The target is a DUF6877 family protein from Clostridium, or possibly one domain of it, with the sequence: MNKQEKIIQIENIDDLINYSDRVPTVILQDVEKRIGDYLAMGGSYNDPYLKQQFRFINNYFKRYGITEK

The starting binder is a nanobody (VHH), numbered sequentially along its chain: EVQLVESGGGLVQAGGSLRLSCVASGIDISLYAMAWYRQPPGNERDWVATIFLSSIDYADSVKGRFTVSRDNAKNTLYLQMNSLEPEDTATYYCWDYKNQIWGQGTLVTVSS

In silico complex, binder last:
């Protein structure tokens, strides 16, 4: 696991953008829509809800061993 | 400091088109959710559209007629308004969800 490459983890919006090409389109679109809807309804960028959405992507990365390269 | 400056408003006949711009400084609009709102004369401010990353949502009253886009190199948000109706007359504002900042607005008047 820790041989200079680590499983990708999305921790913030910058990470989401930087690694978006490593996320299946259907997963990425769903997460972005959920976060966008949440913010439009008055949610905050610092709320746990965003981390919950990132977890869906991170579970995919862990399941399939997707690393930073 | 964060600033939002709307422009492109004006007088247009019903059925016409207009493109509004919102130039942002102090915030990277490629990362953060932005919105367009409008305030008809004598009325409350109404939500028009929200853009976050690749997700864009529109109010039912403008779907199919209005399009949001952005130019990340210019840090500018756009609102393309087609098939304008007198009911679209309002001051249009852009909104920054992260810092909760409004622009000063740009007036759109649609004549019948």
């Amino acid at each position: 696991m820790n041989k200079q490459e680590k499983i990708i983890q999305i921790e913030n919006i910058d990470d989401l953008i930087n690694y978006s090409d490593r996320v299946p389109t259907v997963i990425l679109q769903d997460v972005e829509k959920r976060i966008g809807d949440y913010l439009a309804m008055g949610g905050s960028y610092n709320d746990p809800y965003l981390k919950q959405q990132f977890r869906f992507i991170n579970n995919y990365f862990k399941r399939y061993g997707i690393t930073e390269k | 400091e964060v600033q939002l400056v709307e422009s492109g408003g004006g007088l247009v006949q019903a059925g016409g088109s207009l493109r509004l711009s919102c130039v942002a400084s102090g915030i990277d609009i490629s990362l953060y959710a932005m919105a367009w709102y409008r305030q008809p004369p004598g009325n409350e401010r109404d939500w028009v559209a929200t853009i976050f990353l690749s997700s864009i949502d529109y109010a039912d009253s403008v779907k199919g007629r209005f399009t949001v886009s952005r130019d990340n190199a210019k840090n500018t948000l756009y609102l393309q308004m087609n098939s304008l109706e007198p009911e679209d007359t309002a001051t249009y504002y852009c909104w920054d969800y992260k810092n909760q900042i409004w622009g000063q607005g740009t007036l759109v008047t649609v004549s019948s």

Every structure and every effect on binding described here comes from computation, not experiment.

The first mutant swaps binder Phe52 to Met, and the predicted result is poorer binding. In the starting design this CDR2 ring lies against target Ile13, Ile35, Gly36 and Leu39, a nonpolar helical patch. The mutant yields no reliable model of the complex. Methionine is also hydrophobic, but its flexible chain probably covers the patch less well than a flat ring.

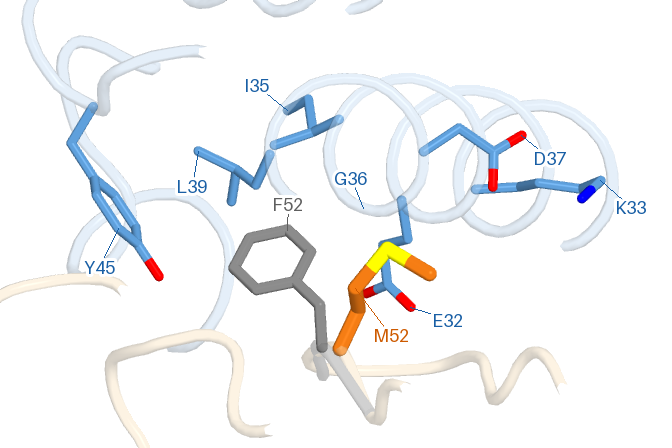
Phe52 to Met laid onto the earlier pose near target Ile35, Gly36 and Leu39, with the old side chain gray, the new one orange and target residues blue. Here and below, any dashes link polar atoms that lie close in one sampled model; the text follows the consensus of the predictions, so the two can differ.

Swapping binder Phe52 to Val gives a computed loss in binding. The mutant cannot be placed on the target with confidence. Valine is much shorter than phenylalanine and is unlikely to span the surface from target Ile13 to Leu39.

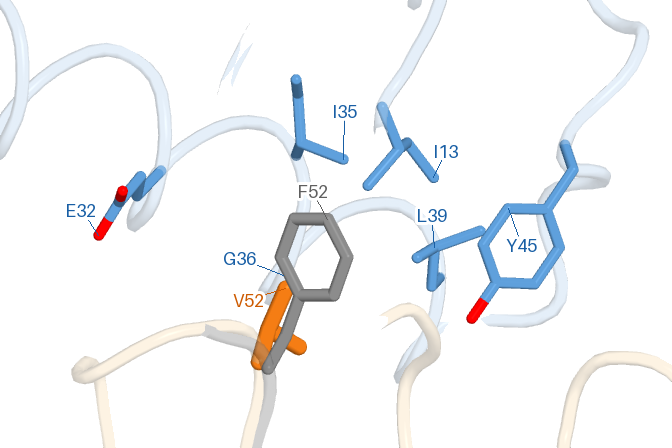
Phe52 to Val laid onto the earlier pose, with target Ile13, Ile35, Gly36 and Leu39.

Binder Leu53 to Phe lowers the predicted affinity. The leucine, also in CDR2, rests against target Ile13, Leu16, Ile17 and Glu32, whereas the mutant has no dependable bound structure. A rigid ring may fit this site poorly, and it offers no polar partner to the glutamate.

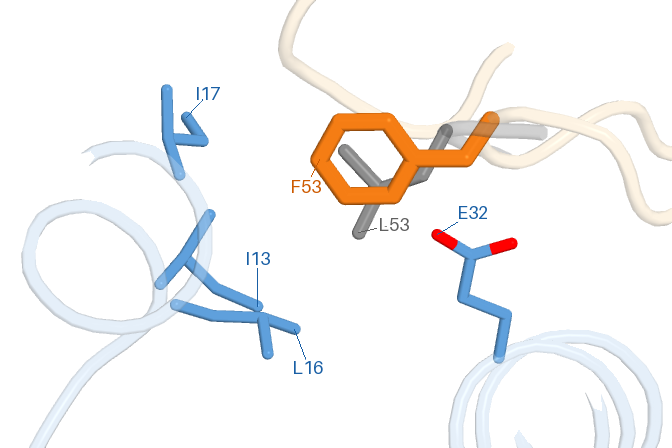
Leu53 to Phe, with target Ile13, Leu16, Ile17 and Glu32.

Following binder Phe52 to Leu, the nanobody is expected to bind more weakly. Its position on the target again becomes uncertain. Even a fairly large aliphatic group fails to stand in for the ring, which suggests that shape matters here. Target Gly36 has no side chain and leaves a stretch of helix on which a flat face can lie.

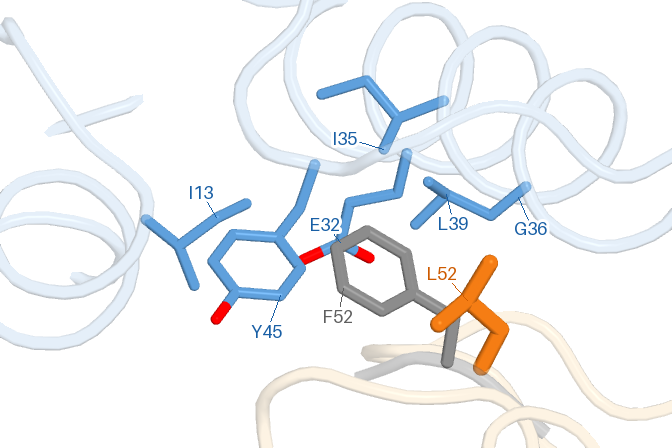
Phe52 to Leu, with target Ile13, Ile35, Gly36 and Leu39.

The swap of binder Tyr97 to Phe is modelled as destabilizing for binding. This CDR3 tyrosine contacts target Leu39 and Ala40, and no trustworthy pose emerges without it. Only the hydroxyl is removed, so that group may matter, although the starting contacts show no hydrogen bond that would explain why. The starting design remains the running best.

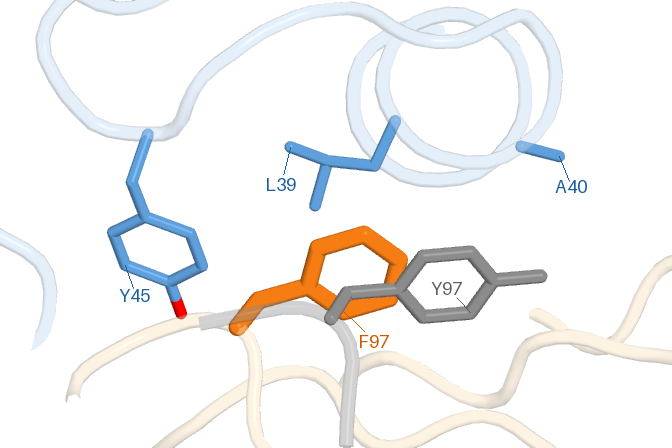
Tyr97 to Phe, with target Leu39, Ala40 and Tyr45.

For binder Ser30 to Arg, the prediction is improved binding. Both the old and the new side chain at this CDR1 position only graze target Ile17, so direct contacts do not explain the gain. The swap is carried forward, and this mutant becomes the running best.

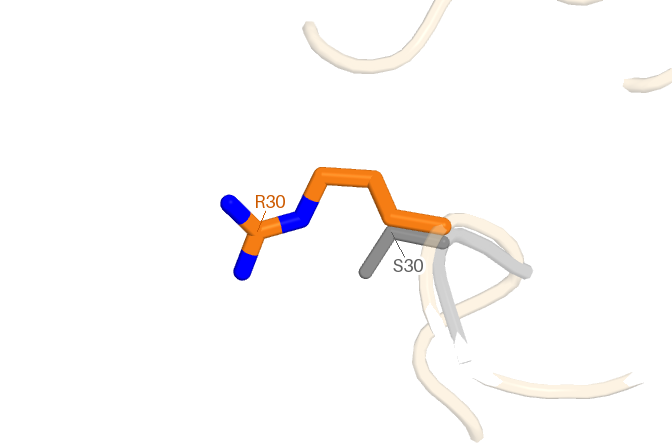
Ser30 to Arg, with no target residue close enough to be drawn.

Binder Asp57 to Thr, made on the Arg30 design, receives a neutral computed verdict. The CDR2 aspartate forms a salt bridge with target Lys33 but also sits near the like charge of target Asp37. Threonine gives up the bridge and hydrogen-bonds to Asp37, while binder Ser55 gains contact with Lys33. These changes appear to cancel, and the swap is not kept.

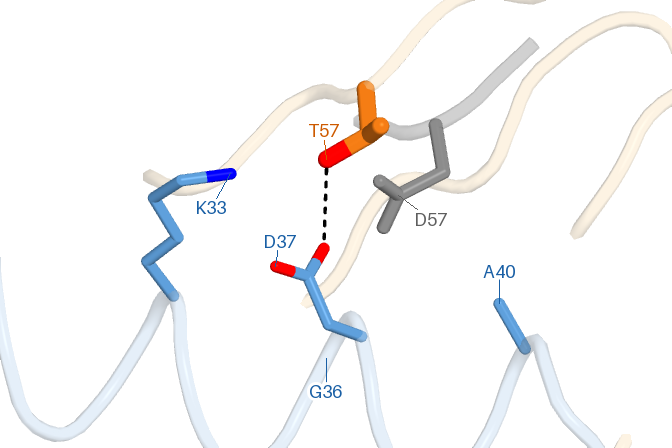
Asp57 to Thr, with target Lys33, Gly36, Asp37 and Ala40.

Binder Ser55 to Thr brings a loss of predicted affinity. In the running best this CDR2 serine lies against target Glu32, but the mutant cannot be positioned reliably. Threonine keeps the hydroxyl and adds a methyl branch, so the position may tolerate little extra bulk.

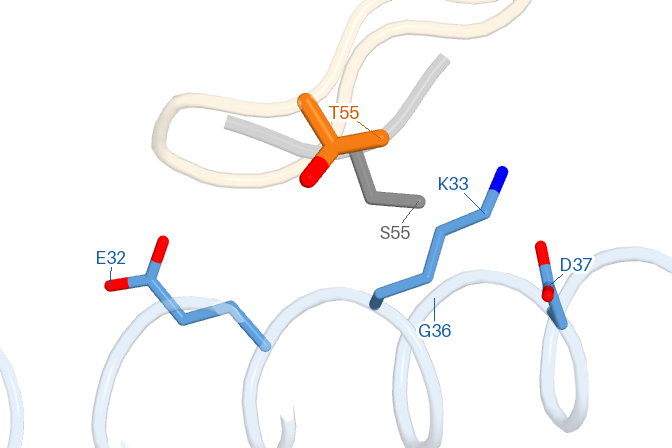
Ser55 to Thr, with target Glu32, Lys33, Gly36 and Asp37.

With binder Asp57 to Ser, the nanobody is predicted to bind about as strongly as the running best. Serine makes only marginal contact with target Lys33 and Asp37, and binder Phe52 picks up contact with target Glu32. Losing both the attraction to Lys33 and the repulsion from Asp37 seems to cost nothing overall. The running best retains Asp57.

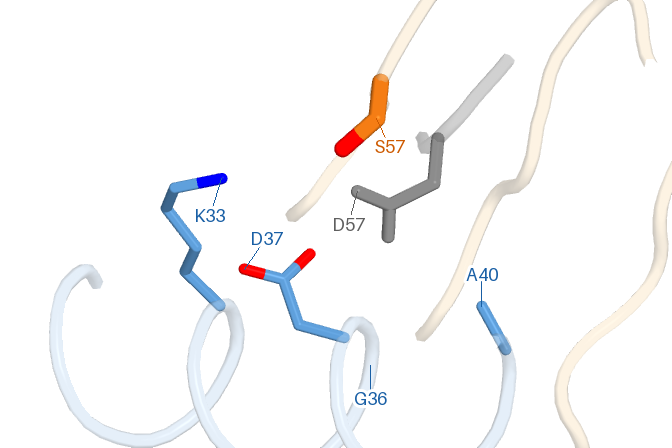
Asp57 to Ser, with target Lys33, Gly36, Asp37 and Ala40.

Binder Phe52 to Tyr is computed to be strongly destabilizing for binding. The ring is preserved, yet no credible complex results. The added hydroxyl probably has neither room nor a hydrogen-bonding partner among target Ile13, Ile35, Gly36 and Leu39, so an aromatic side chain alone is not sufficient.

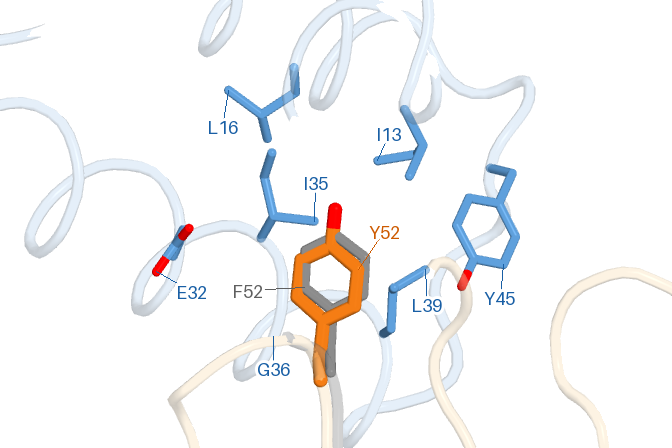
Phe52 to Tyr, with target Ile13, Leu16, Ile35, Gly36 and Leu39.

The modelled outcome of binder Phe52 to Asp is much poorer binding. The bound arrangement is again unresolved. Aspartate removes the ring and would put a charge against a nonpolar patch, at a high cost in lost hydration. The two polar replacements at this position fare worse than the three nonpolar ones, consistent with a hydrophobic anchor.

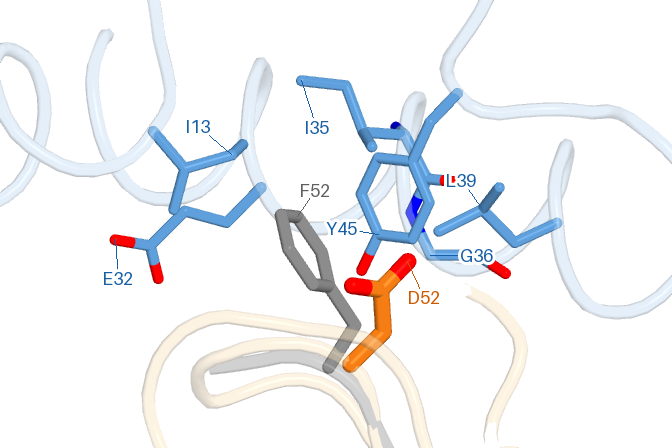
Phe52 to Asp laid onto the earlier pose, with target Ile13, Glu32, Ile35 and Leu39.

Swapping binder Ala33 to Phe registers as a predicted loss. This CDR1 residue hydrogen-bonds through its backbone to Tyr45, in a target loop, and the mutant has no well-defined pose. A backbone bond requires close approach, which a bulky ring in place of a methyl group may prevent.

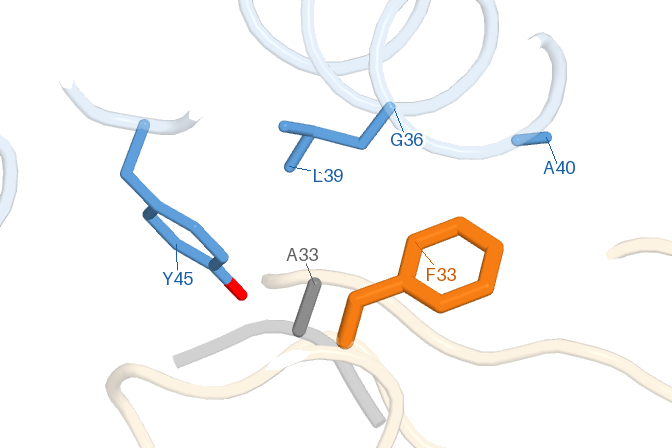
Ala33 to Phe, with target Gly36, Leu39, Ala40 and Tyr45.

Binder Ser54 to Ile causes a large drop in predicted affinity. The CDR2 serine hydrogen-bonds to target Glu32 through both its backbone and its side chain. The mutant gives no reliable complex. Isoleucine cannot supply the side-chain bond and would likely crowd the carboxylate with nonpolar bulk.

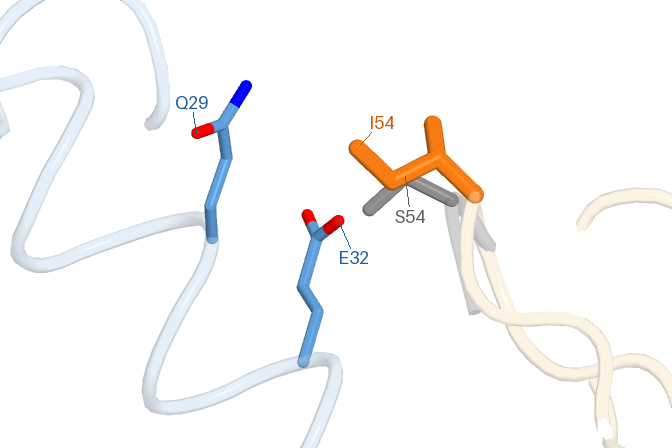
Ser54 to Ile laid onto the earlier pose, with target Gln29 and Glu32.

After binder Ser54 to Tyr, the nanobody is expected to bind far more weakly. Its placement is uncertain here too. Tyrosine has a hydroxyl, but holds it far from the backbone, where it probably cannot share in gripping target Glu32. Both swaps point to a need for a short hydrogen-bond donor.

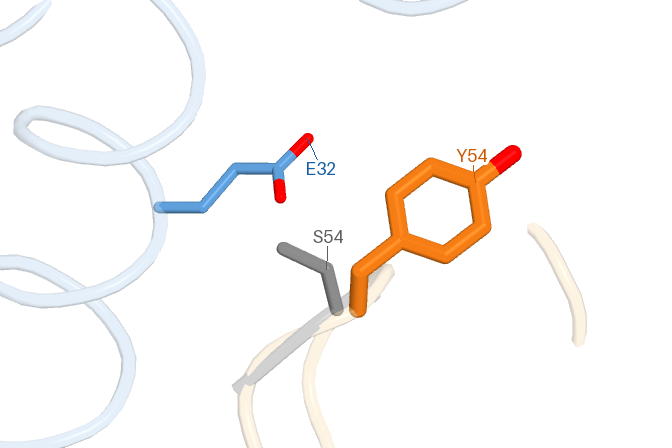
Ser54 to Tyr, with target Glu32.

The change of binder Tyr97 to Arg is strongly destabilizing in the prediction. In the running best the tyrosine only brushes target Leu39 and Ala40, and the mutant cannot be modelled in place with confidence. A charged group may suit that nonpolar surface poorly, but such light contacts do not account for the size of the loss.

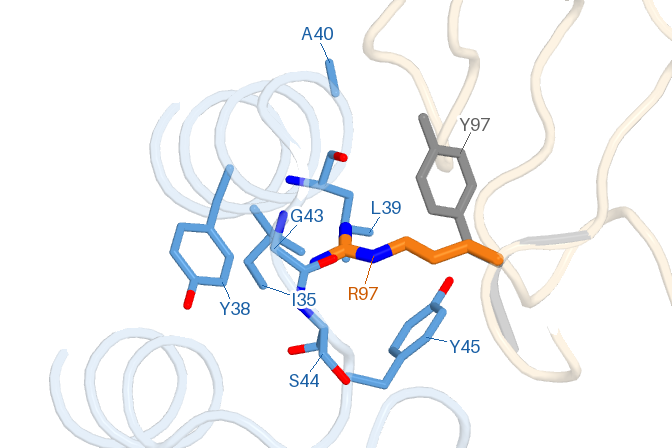
Tyr97 to Arg laid onto the earlier pose, with target Leu39, Ala40, Gly43 and Tyr45.

For binder Leu53 to Arg, the computed result is greatly improved binding. Leucine contacts target Leu16, Ile17 and Glu32 in the running best. Arginine still lies against Glu32, but now forms a salt bridge with it and a hydrogen bond to target Ser20. Its long chain and charged tip seem to satisfy polar groups that neither leucine nor phenylalanine can.

The surrounding interface also shifts. Binder Tyr32 leaves target Tyr45 to rest on target Ile17 and hydrogen-bond to target Asp14, while binder Phe52 exchanges contact with Leu39 for contact with Glu32. These adjustments may contribute to the gain. The mutant, carrying Arg30 and Arg53, becomes the running best.

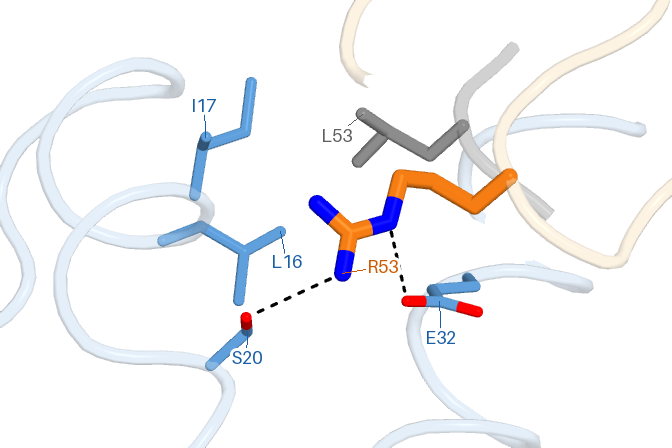
Leu53 to Arg, with target Leu16, Ile17, Ser20 and Glu32.

Binder Ser55 to Arg, made on this new background, gives a large predicted loss. The serine now sits just within reach of target Glu32, Lys33, Gly36 and Asp37. Arginine forms a salt bridge with Asp37, but presses against the like-charged Lys33. Binder Ser54 also loses a hydrogen bond to Glu32, and binder Asp57 loses contact with Asp37. As with threonine, a larger residue appears to disturb this loop, here outweighing a new salt bridge.

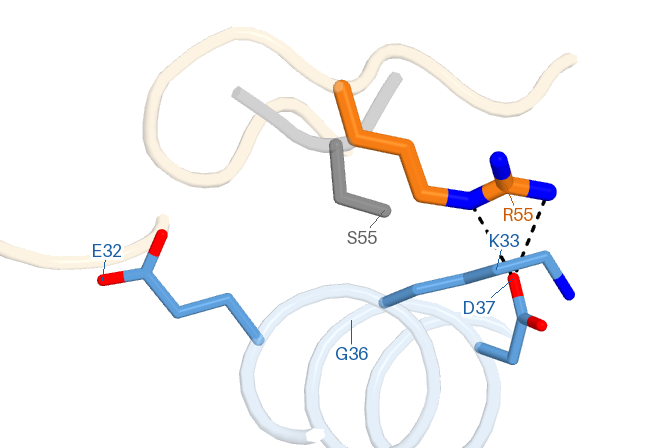
Ser55 to Arg, with target Glu32, Lys33, Gly36 and Asp37.

Binder Tyr97 to Arg, repeated with Arg53 present, sharply reduces predicted affinity. Tyrosine now hydrogen-bonds to the backbone of target Leu39 and lies against Leu39 and Tyr45. Arginine keeps these contacts and adds a bond to the backbone of target Gly43, and binder Phe52 regains Leu39. However, binder Lys98 loses its salt bridge with target Asp14. That may contribute, though the contacts only partly explain so large a loss. Taken with the phenylalanine result, this suggests that position 97 benefits from both a ring and a hydroxyl.

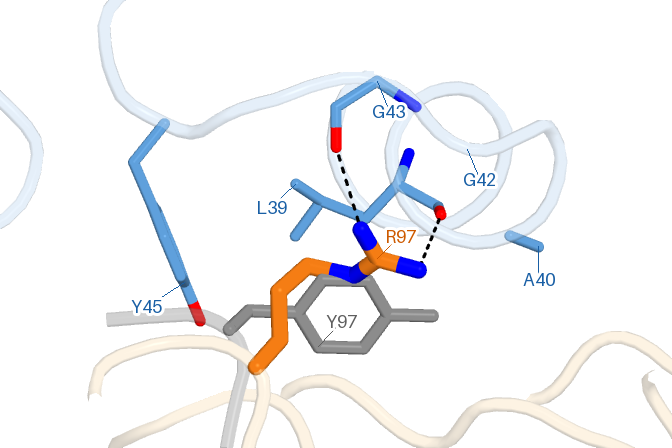
Tyr97 to Arg, with target Leu39, Ala40, Gly43 and Tyr45.

Following binder Asp57 to Thr on the Arg30 and Arg53 design, the nanobody is predicted to bind more strongly. Here the aspartate contacts target Asp37 and Ala40 but has no salt bridge with Lys33 to offset the repulsion from Asp37. Threonine replaces that repulsion with a hydrogen bond and keeps the contact with Ala40. With no bridge left to sacrifice, the previously neutral swap plausibly becomes a net gain, and it is carried forward.

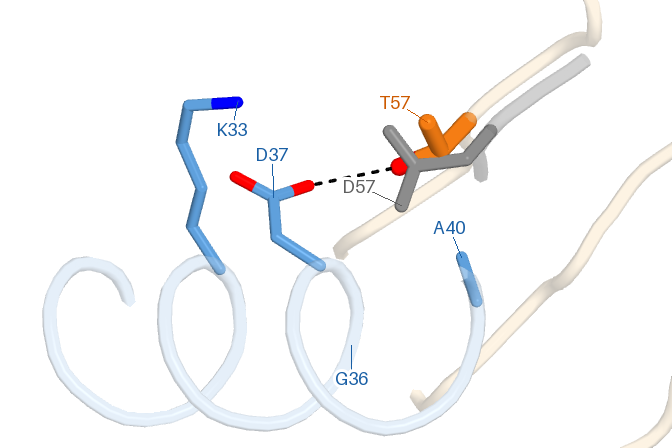
Asp57 to Thr, with target Lys33, Gly36, Asp37 and Ala40.

The best design overall combines Ser30 to Arg, Leu53 to Arg and Asp57 to Thr. It has a confidently modelled interface and is predicted to bind far better than the starting nanobody. Its sequence is: EVQLVESGGGLVQAGGSLRLSCVASGIDIRLYAMAWYRQPPGNERDWVATIFRSSITYADSVKGRFTVSRDNAKNTLYLQMNSLEPEDTATYYCWDYKNQIWGQGTLVTVSS

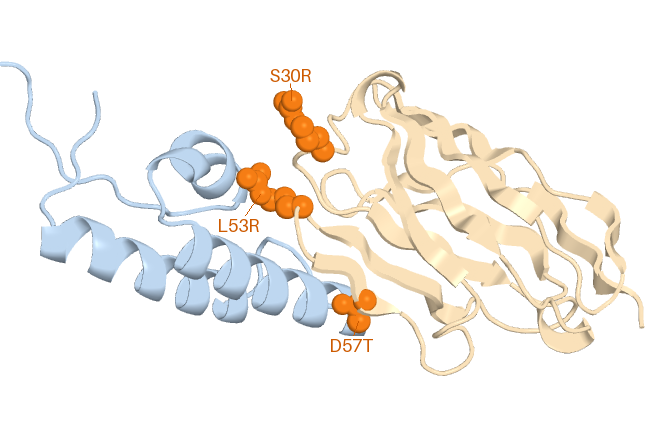
The final complex, with the target pale blue, the binder pale orange and the side chains that differ from the start as orange spheres.

Against this target, the predictions favor a CDR2 that sets a nonpolar ring beside precisely placed polar groups. Binder Phe52 covers target Ile13, Ile35 and Gly36, and every aliphatic, hydroxylated or acidic replacement tried does worse. Target Glu32 is the main polar partner, held by a salt bridge from binder Arg53, which also reaches target Ser20, and by hydrogen bonds from the small binder Ser54. Position 55 does best as serine. At position 57, once Arg53 is present, a neutral threonine that hydrogen-bonds to target Asp37 is preferred to an acid.

Outside CDR2, the predictions favor a small residue at binder position 33, whose backbone bonds to target Tyr45, and tyrosine at 97, against target Leu39 and Tyr45. Arginine is favored over serine at 30, for reasons the contacts do not reveal. The model also places binder Tyr32 and Lys98 on target Asp14, binder Leu31 on target Ile17, and framework Trp47 and Thr50 on target Ala40, although no swap tests these positions. The changes to avoid are polarity or loss of the ring at 52, phenylalanine at 53, added bulk at 33, 54 or 55, and replacement of Tyr97, even by a residue that adds a hydrogen bond.